# Fitting a minibinder to an archaeal CopG domain protein

How do you hold a helical surface where greasy side chains sit among charges of both signs? A binder has to cover the leucines, isoleucines and phenylalanines without stranding the neighbouring lysines and glutamates away from water. That is the problem posed by this archaeal ribbon-helix-helix CopG domain-containing protein.

The target sequence is: MTTEMITFKLEDTFLKDVDSVVKNQGFHSRTEFIRNALREKVEEAKLKEAMIQIAKLKGSSNNNTSDKKLEEIRNKVFEEFEKNLK

The starting binder, a 92-residue minibinder, is: MSNEKLTKKEREAVKALIDYVEEHIAKYFDNPELVKKLLVNLIVQQLEKAKSPEEKIKRILRLIKDFYEEALGIEFTDKDRKEVIKIIKKVQ

All structures and outcomes here are model predictions, untested by experiment. Every replacement is in the binder, and each design is compared with the working design, the best so far.

## L34I/F67Q/E70Q

Does L34I/F67Q/E70Q weaken or strengthen the binder's grip? It is predicted to weaken it greatly.

In the starting binder, Leu34 rests against target Leu57 and Phe67 against target Met51, while Glu70 only grazes the surface. The new design cannot be placed reliably, so its contacts are unknown. Swapping an aromatic ring for a polar amide beside methionine is one plausible cost.

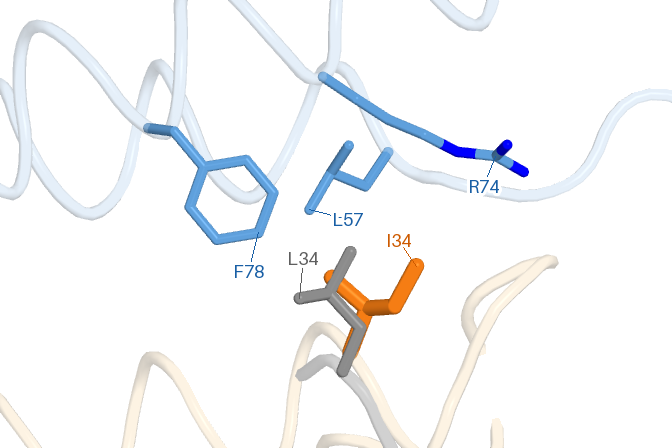
L34I laid onto the earlier pose with target Leu57, Arg74 and Phe78; the old side chain is gray, the new one orange and the target's residues blue. Dashes in these pictures mark polar contacts in a single prediction; some don't hold up in repeat predictions, and the text doesn't count them.

## F29M/D30E/L34Q

Is F29M/D30E/L34Q likely to harm binding? No, it is predicted to be neutral.

Met29 covers target Ile54, Leu57 and Lys58 as phenylalanine did, and Gln34 still meets Leu57. Residues 29 and 30 add backbone hydrogen bonds, but binder Lys58 loses its salt bridge to target Glu40. The starting binder stays.

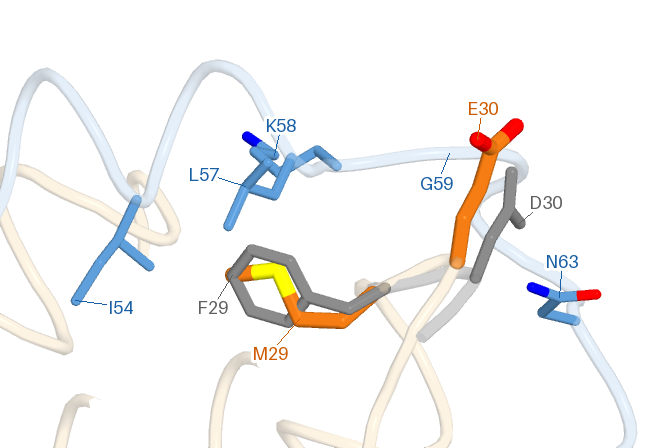
F29M/D30E with target Ile54, Leu57, Lys58, Gly59 and Asn63, the old binder laid onto the new pose.

## M1S/N3W/D19E

Would you expect M1S/N3W/D19E to destabilise the complex? No, the model finds it stabilised.

None of the old residues holds a steady contact, and neither does Ser1. Trp3, however, spreads its indole across target Phe78, Phe81, Glu82 and Leu85, a largely hydrophobic patch suited to a broad ring. Glu19, a carbon longer than aspartate, forms a salt bridge with target Arg74, as binder Glu22 now does too. Either patch could contribute, and this becomes the working design.

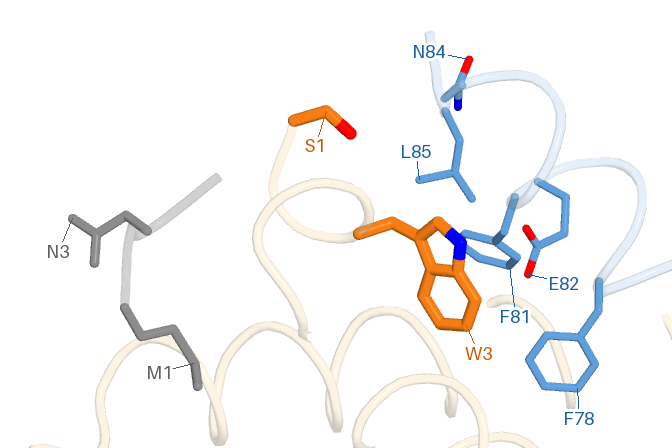
N3W and M1S with target Phe78, Phe81, Glu82, Asn84 and Leu85, the old binder laid onto the new pose.

## K15L/R59Y/E70D

Does K15L/R59Y/E70D loosen or tighten the hold? It loosens it, by prediction.

Binder Lys15 and Arg59 pair with target Glu82 and Glu43; their uncharged successors make no lasting contact. Asp70 gains a salt bridge to target Lys48, but the pose shifts and Trp3 leaves Phe78, Phe81 and Glu82. The losses apparently outweigh the gain.

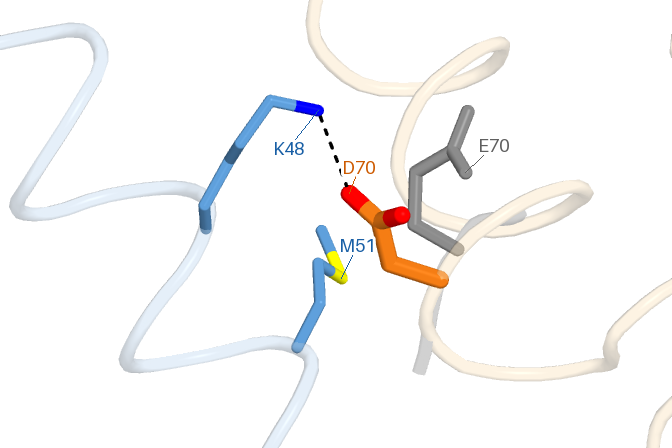
E70D with target Lys48 and Met51.

## E4Y/Y28F/P32T

Should E4Y/Y28F/P32T hurt binding? No, little change is expected.

Tyr4 gives up glutamate's contacts with target Asn84 and Leu85, and Thr32 only brushes target Ile73, where proline sat snugly. Phe28 meets target Lys58 and keeps the backbone hydrogen bond to Gly59, which needs no tyrosine hydroxyl. The working design stands.

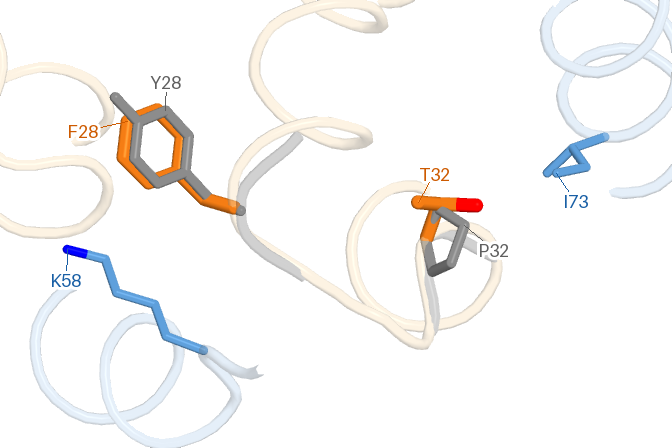
Y28F/P32T with target Lys58 and Ile73.

## E4H/K36F/A71S

Would E4H/K36F/A71S unsettle the complex? No, it is predicted to stabilise it.

Lys36 lies on target Ile73 and Val77 and hydrogen-bonds to the Leu70 backbone. Phe36 trades that bond for broader packing across Leu70, Ile73, Arg74 and Val77, removing a positive charge near the arginine. Ser71 stays small like alanine and adds a hydrogen bond to the backbone of target Met51. His4 keeps contact with target Leu85. The credit cannot be divided, and all three enter the working design.

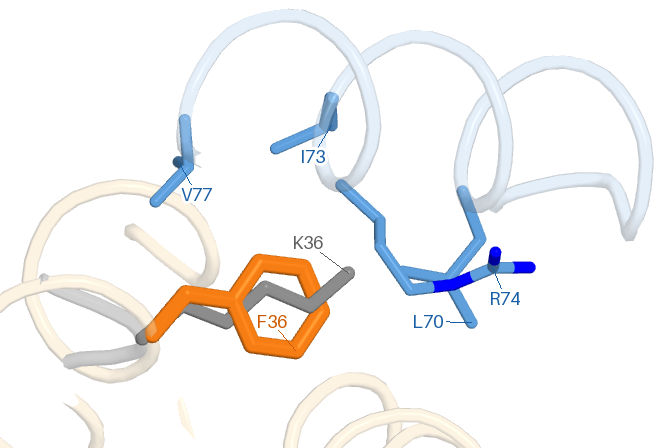
K36F with target Leu70, Ile73, Arg74 and Val77.

## V14S/K49L/D66L

Is the grip weaker or stronger with V14S/K49L/D66L? Neither: the computed grip is essentially unchanged.

Ser14 largely lets go of target Phe78, and residue 49 remains marginal. Leu66 meets target Leu47 and Lys48, whereas aspartate met Met51. Binder Arg11 gains a salt bridge as Glu19 loses one, so the changes may cancel. None is kept.

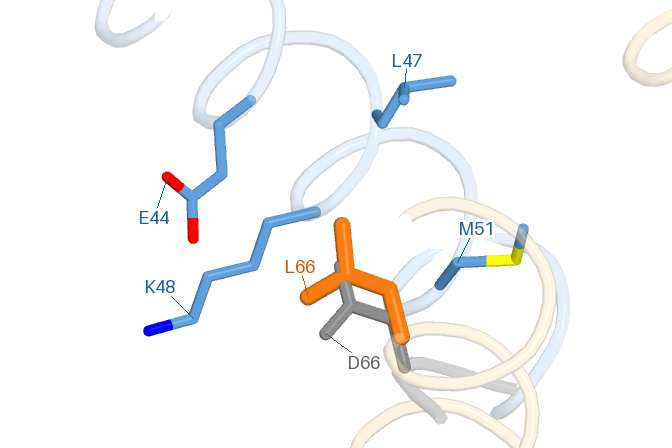
D66L with target Glu44, Leu47, Lys48 and Met51.

## K15R/E33A/L72M

Is K15R/E33A/L72M likely to be harmful? No, the prediction is neutral.

Arg15 stays on target Phe78 and hydrogen-bonds to Asn75, but approaches the like-charged Arg74. Ala33 sheds both an attraction to target Lys76 and a repulsion from Glu80. Met72 preserves the backbone bond to target Lys58. These look like even trades, and the working design stays.

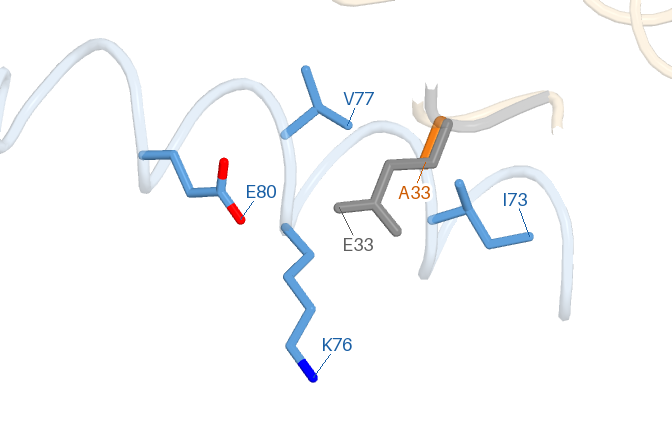
E33A with target Ile73, Lys76, Val77 and Glu80.

## E19G/F29D/F36L

Would you expect E19G/F29D/F36L to destabilise the complex? No, modelled stability stays about the same.

Gly19 abandons target Arg74, and Leu36 keeps phenylalanine's contacts except Leu70. Asp29 leaves target Ile54, Leu57 and Lys58 to hydrogen-bond with Ser61 and Thr65. Binder Tyr28 takes over Ile54 and Leu57, which may compensate. Nothing is carried forward.

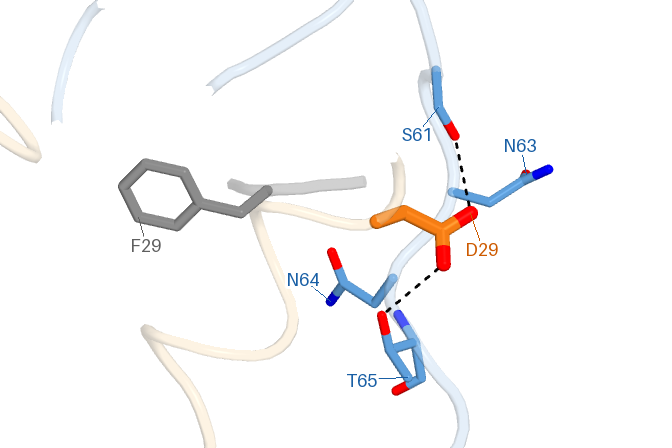
F29D with target Ser61, Asn63, Asn64 and Thr65, the old binder laid onto the new pose.

## E22K/L38F/L72F

Does E22K/L38F/L72F weaken or strengthen the grip? The model says it weakens it.

Lys22 switches salt-bridge partners from target Arg74 to Glu71, which binder Glu19 now approaches with a like charge. Phe38 adds target Leu57 to its Ile54 contact, while binder Ser71 loses Ile54. Phe72 retains its backbone bond. Charge reversal or crowding could be responsible.

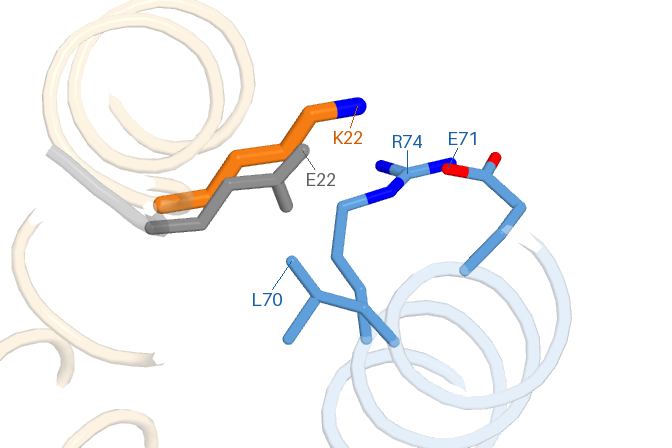
E22K with target Leu70, Glu71 and Arg74.

## N41M/L42K/S71I

Is N41M/L42K/S71I likely to damage binding? Yes, severely, according to the prediction.

Met41 meets target Phe81 as asparagine did. Lys42 brings charge to a nonpolar spot, keeping target Ala50 but losing Met51. Branched Ile71 touches Met51 and Ala55 but forfeits serine's hydrogen bond to Met51. Binder Asp66 and Glu70 also lose Met51, suggesting a disturbed fit around it.

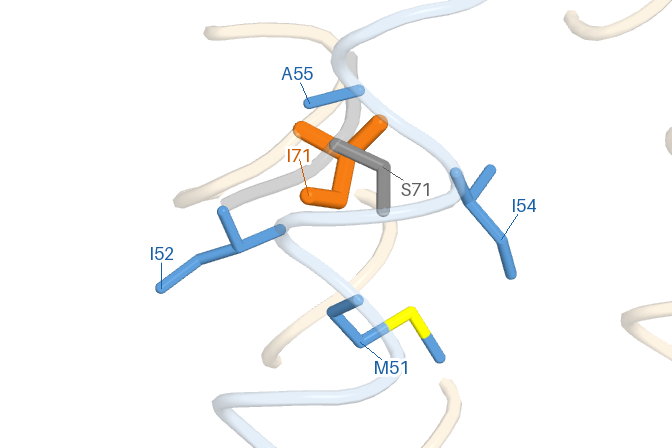
S71I with target Met51, Ile52, Ile54 and Ala55.

## I18Q/E33F/L42Y

Would I18Q/E33F/L42Y make the complex less stable? Yes, lower stability is predicted.

Gln18 keeps target Phe78 but loses Arg74, as does binder Phe36's hold on that arginine. Phe33 exchanges the salt bridge to target Lys76 for wider packing, and Tyr42 adds target Leu47. Since Ala33 is tolerated, the missing bridge alone seems an unlikely cause; the contacts offer no clear explanation.

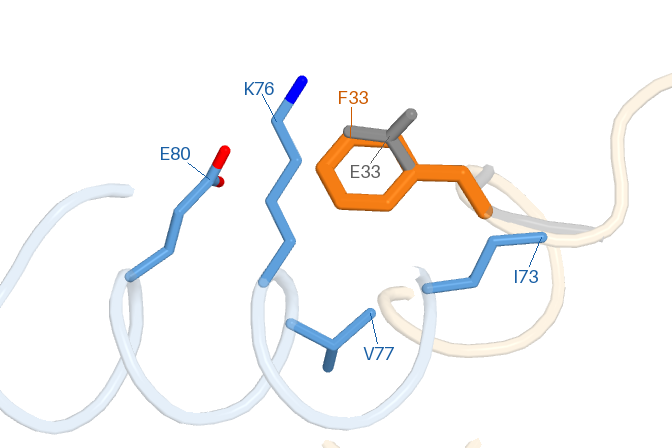
E33F with target Ile73, Lys76, Val77 and Glu80.

## W3N/D30Y/S71Y

Does W3N/D30Y/S71Y slacken or firm up the hold? The predicted hold is far weaker.

No trustworthy binding arrangement emerges. Asn3 removes the indole from the target's Phe78 and Phe81 patch, and Tyr71 puts a large ring where serine nestles against target Met51. Both are plausible liabilities. Asp30 has only fleeting contacts to lose.

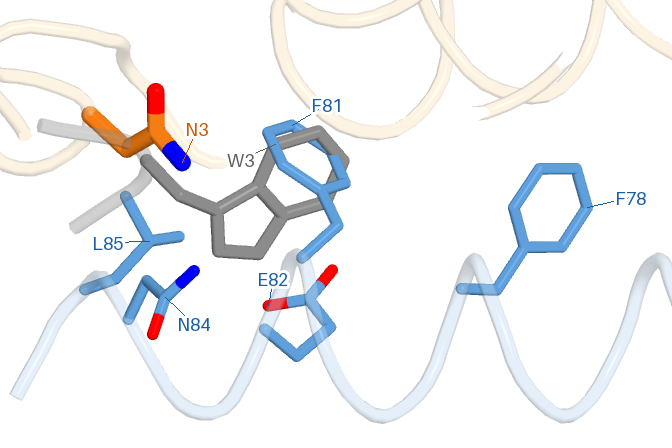
W3N with target Phe78, Phe81, Glu82, Asn84 and Leu85.

## R11Y/A26Y/K49N

Should R11Y/A26Y/K49N be bad for binding? Yes, a large loss is expected.

Arg11 only skims target Glu82, but Tyr11 occupies Phe78, Phe81, Glu82 and Leu85, and binder Trp3 loses Phe78 and Glu82. The rings appear to compete. Tyr26 extends alanine's contact with target Leu70 to Ile73, while Asn49 drops an already faint contact.

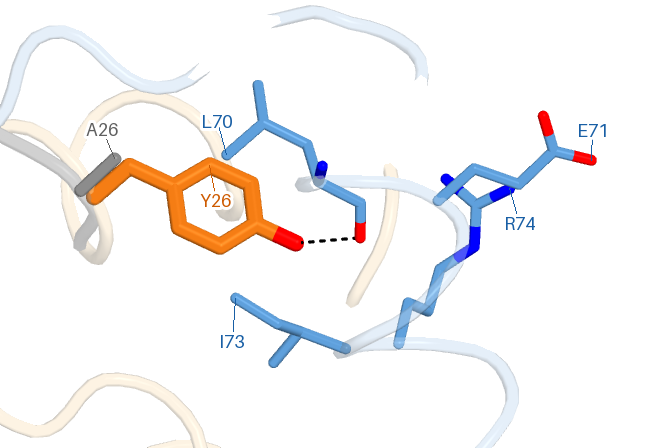
A26Y with target Leu70, Glu71, Ile73 and Arg74.

## E22R/E33V/S71G

Would you expect E22R/E33V/S71G to destabilise the complex? Yes, the modelled complex is much less stable.

Arg22 loses the salt bridge to target Arg74, and Val33 loses the one to Lys76, retaining only Ile73. Gly71, lacking a side chain and a poor helix former, hardly reaches the target. Every replacement removes something, so the cost may be shared.

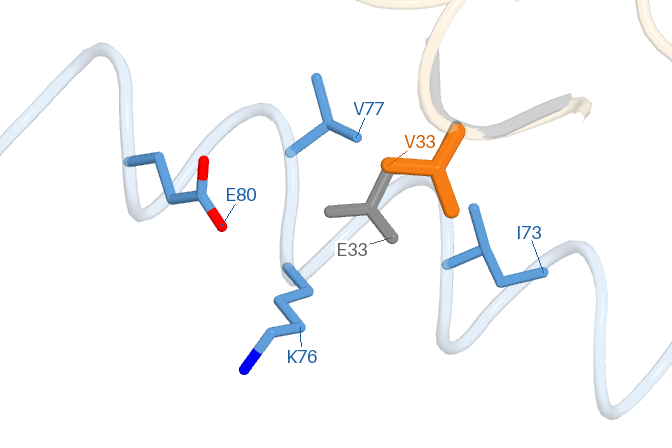
E22R/E33V/S71G is represented by E33V, with target Ile73, Lys76, Val77 and Glu80.

## R11Y/L34F/S71D

Does R11Y/L34F/S71D weaken or strengthen the grip? It is computed to weaken it sharply.

Tyr11 again displaces binder Trp3 from target Phe78 and Glu82. Phe34 meets target Leu57 as leucine did. Asp71 swaps serine's hydrogen bond to the target's Met51 backbone for one to Ala55, placing a carboxylate among nonpolar side chains, probably at a cost in lost hydration.

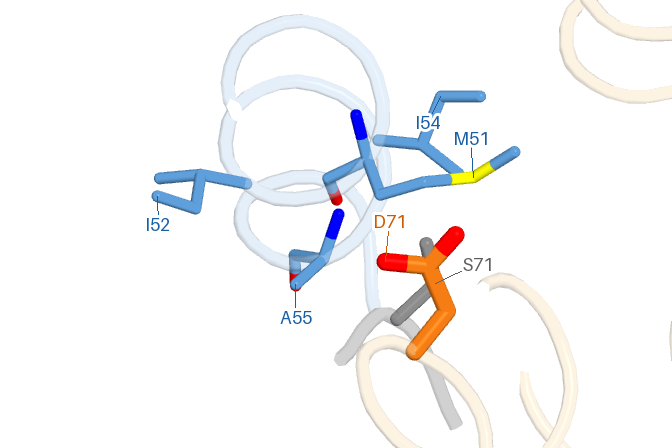
S71D with target Met51, Ile52, Ile54 and Ala55.

## What this target wants

The best design combines M1S/N3W/D19E with E4H/K36F/A71S, and its predicted binding is far better than the start's, with a confidently modelled interface.

Its sequence is: SSWHKLTKKEREAVKALIEYVEEHIAKYFDNPELVFKLLVNLIVQQLEKAKSPEEKIKRILRLIKDFYEESLGIEFTDKDRKEVIKIIKKVQ

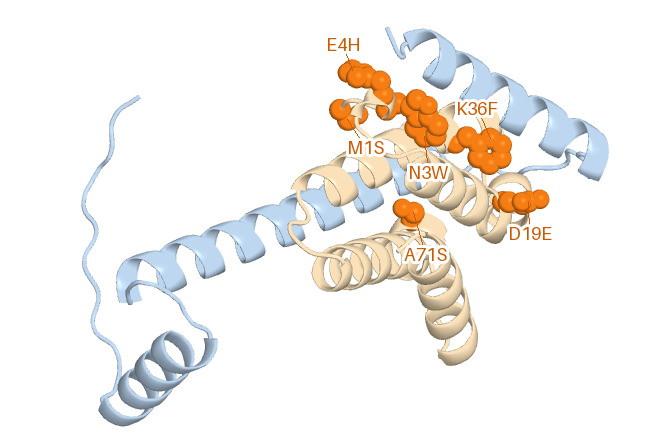
The whole final complex, with the target pale blue, the binder pale orange and side chains that differ from the start as orange spheres.

Because replacements come in groups, these preferences are inferences. The predictions favor tryptophan at binder position 3, covering target Phe78, Phe81 and Leu85, and a hydrophobic residue at 36, phenylalanine or perhaps leucine, over target Ile73 and Val77. Near target Arg74 they favor glutamate at 22, while Glu19 looks more dispensable.

Around target Met51 and Ile54, they favor keeping binder Leu38, Leu42 and Phe67, with a small residue at 71: serine in the best design, alanine before it. Designs with isoleucine, tyrosine, aspartate or glycine there all fare much worse. Binder Arg59 supplies a complementary charge for target Glu43, and positions 4, 28 and 29 appear forgiving.

The predictions argue against positive charge at binder position 22, lysine or tyrosine at 42, and a tyrosine at 11 that competes with Trp3. Extra contacts are a poor guide when they displace existing ones.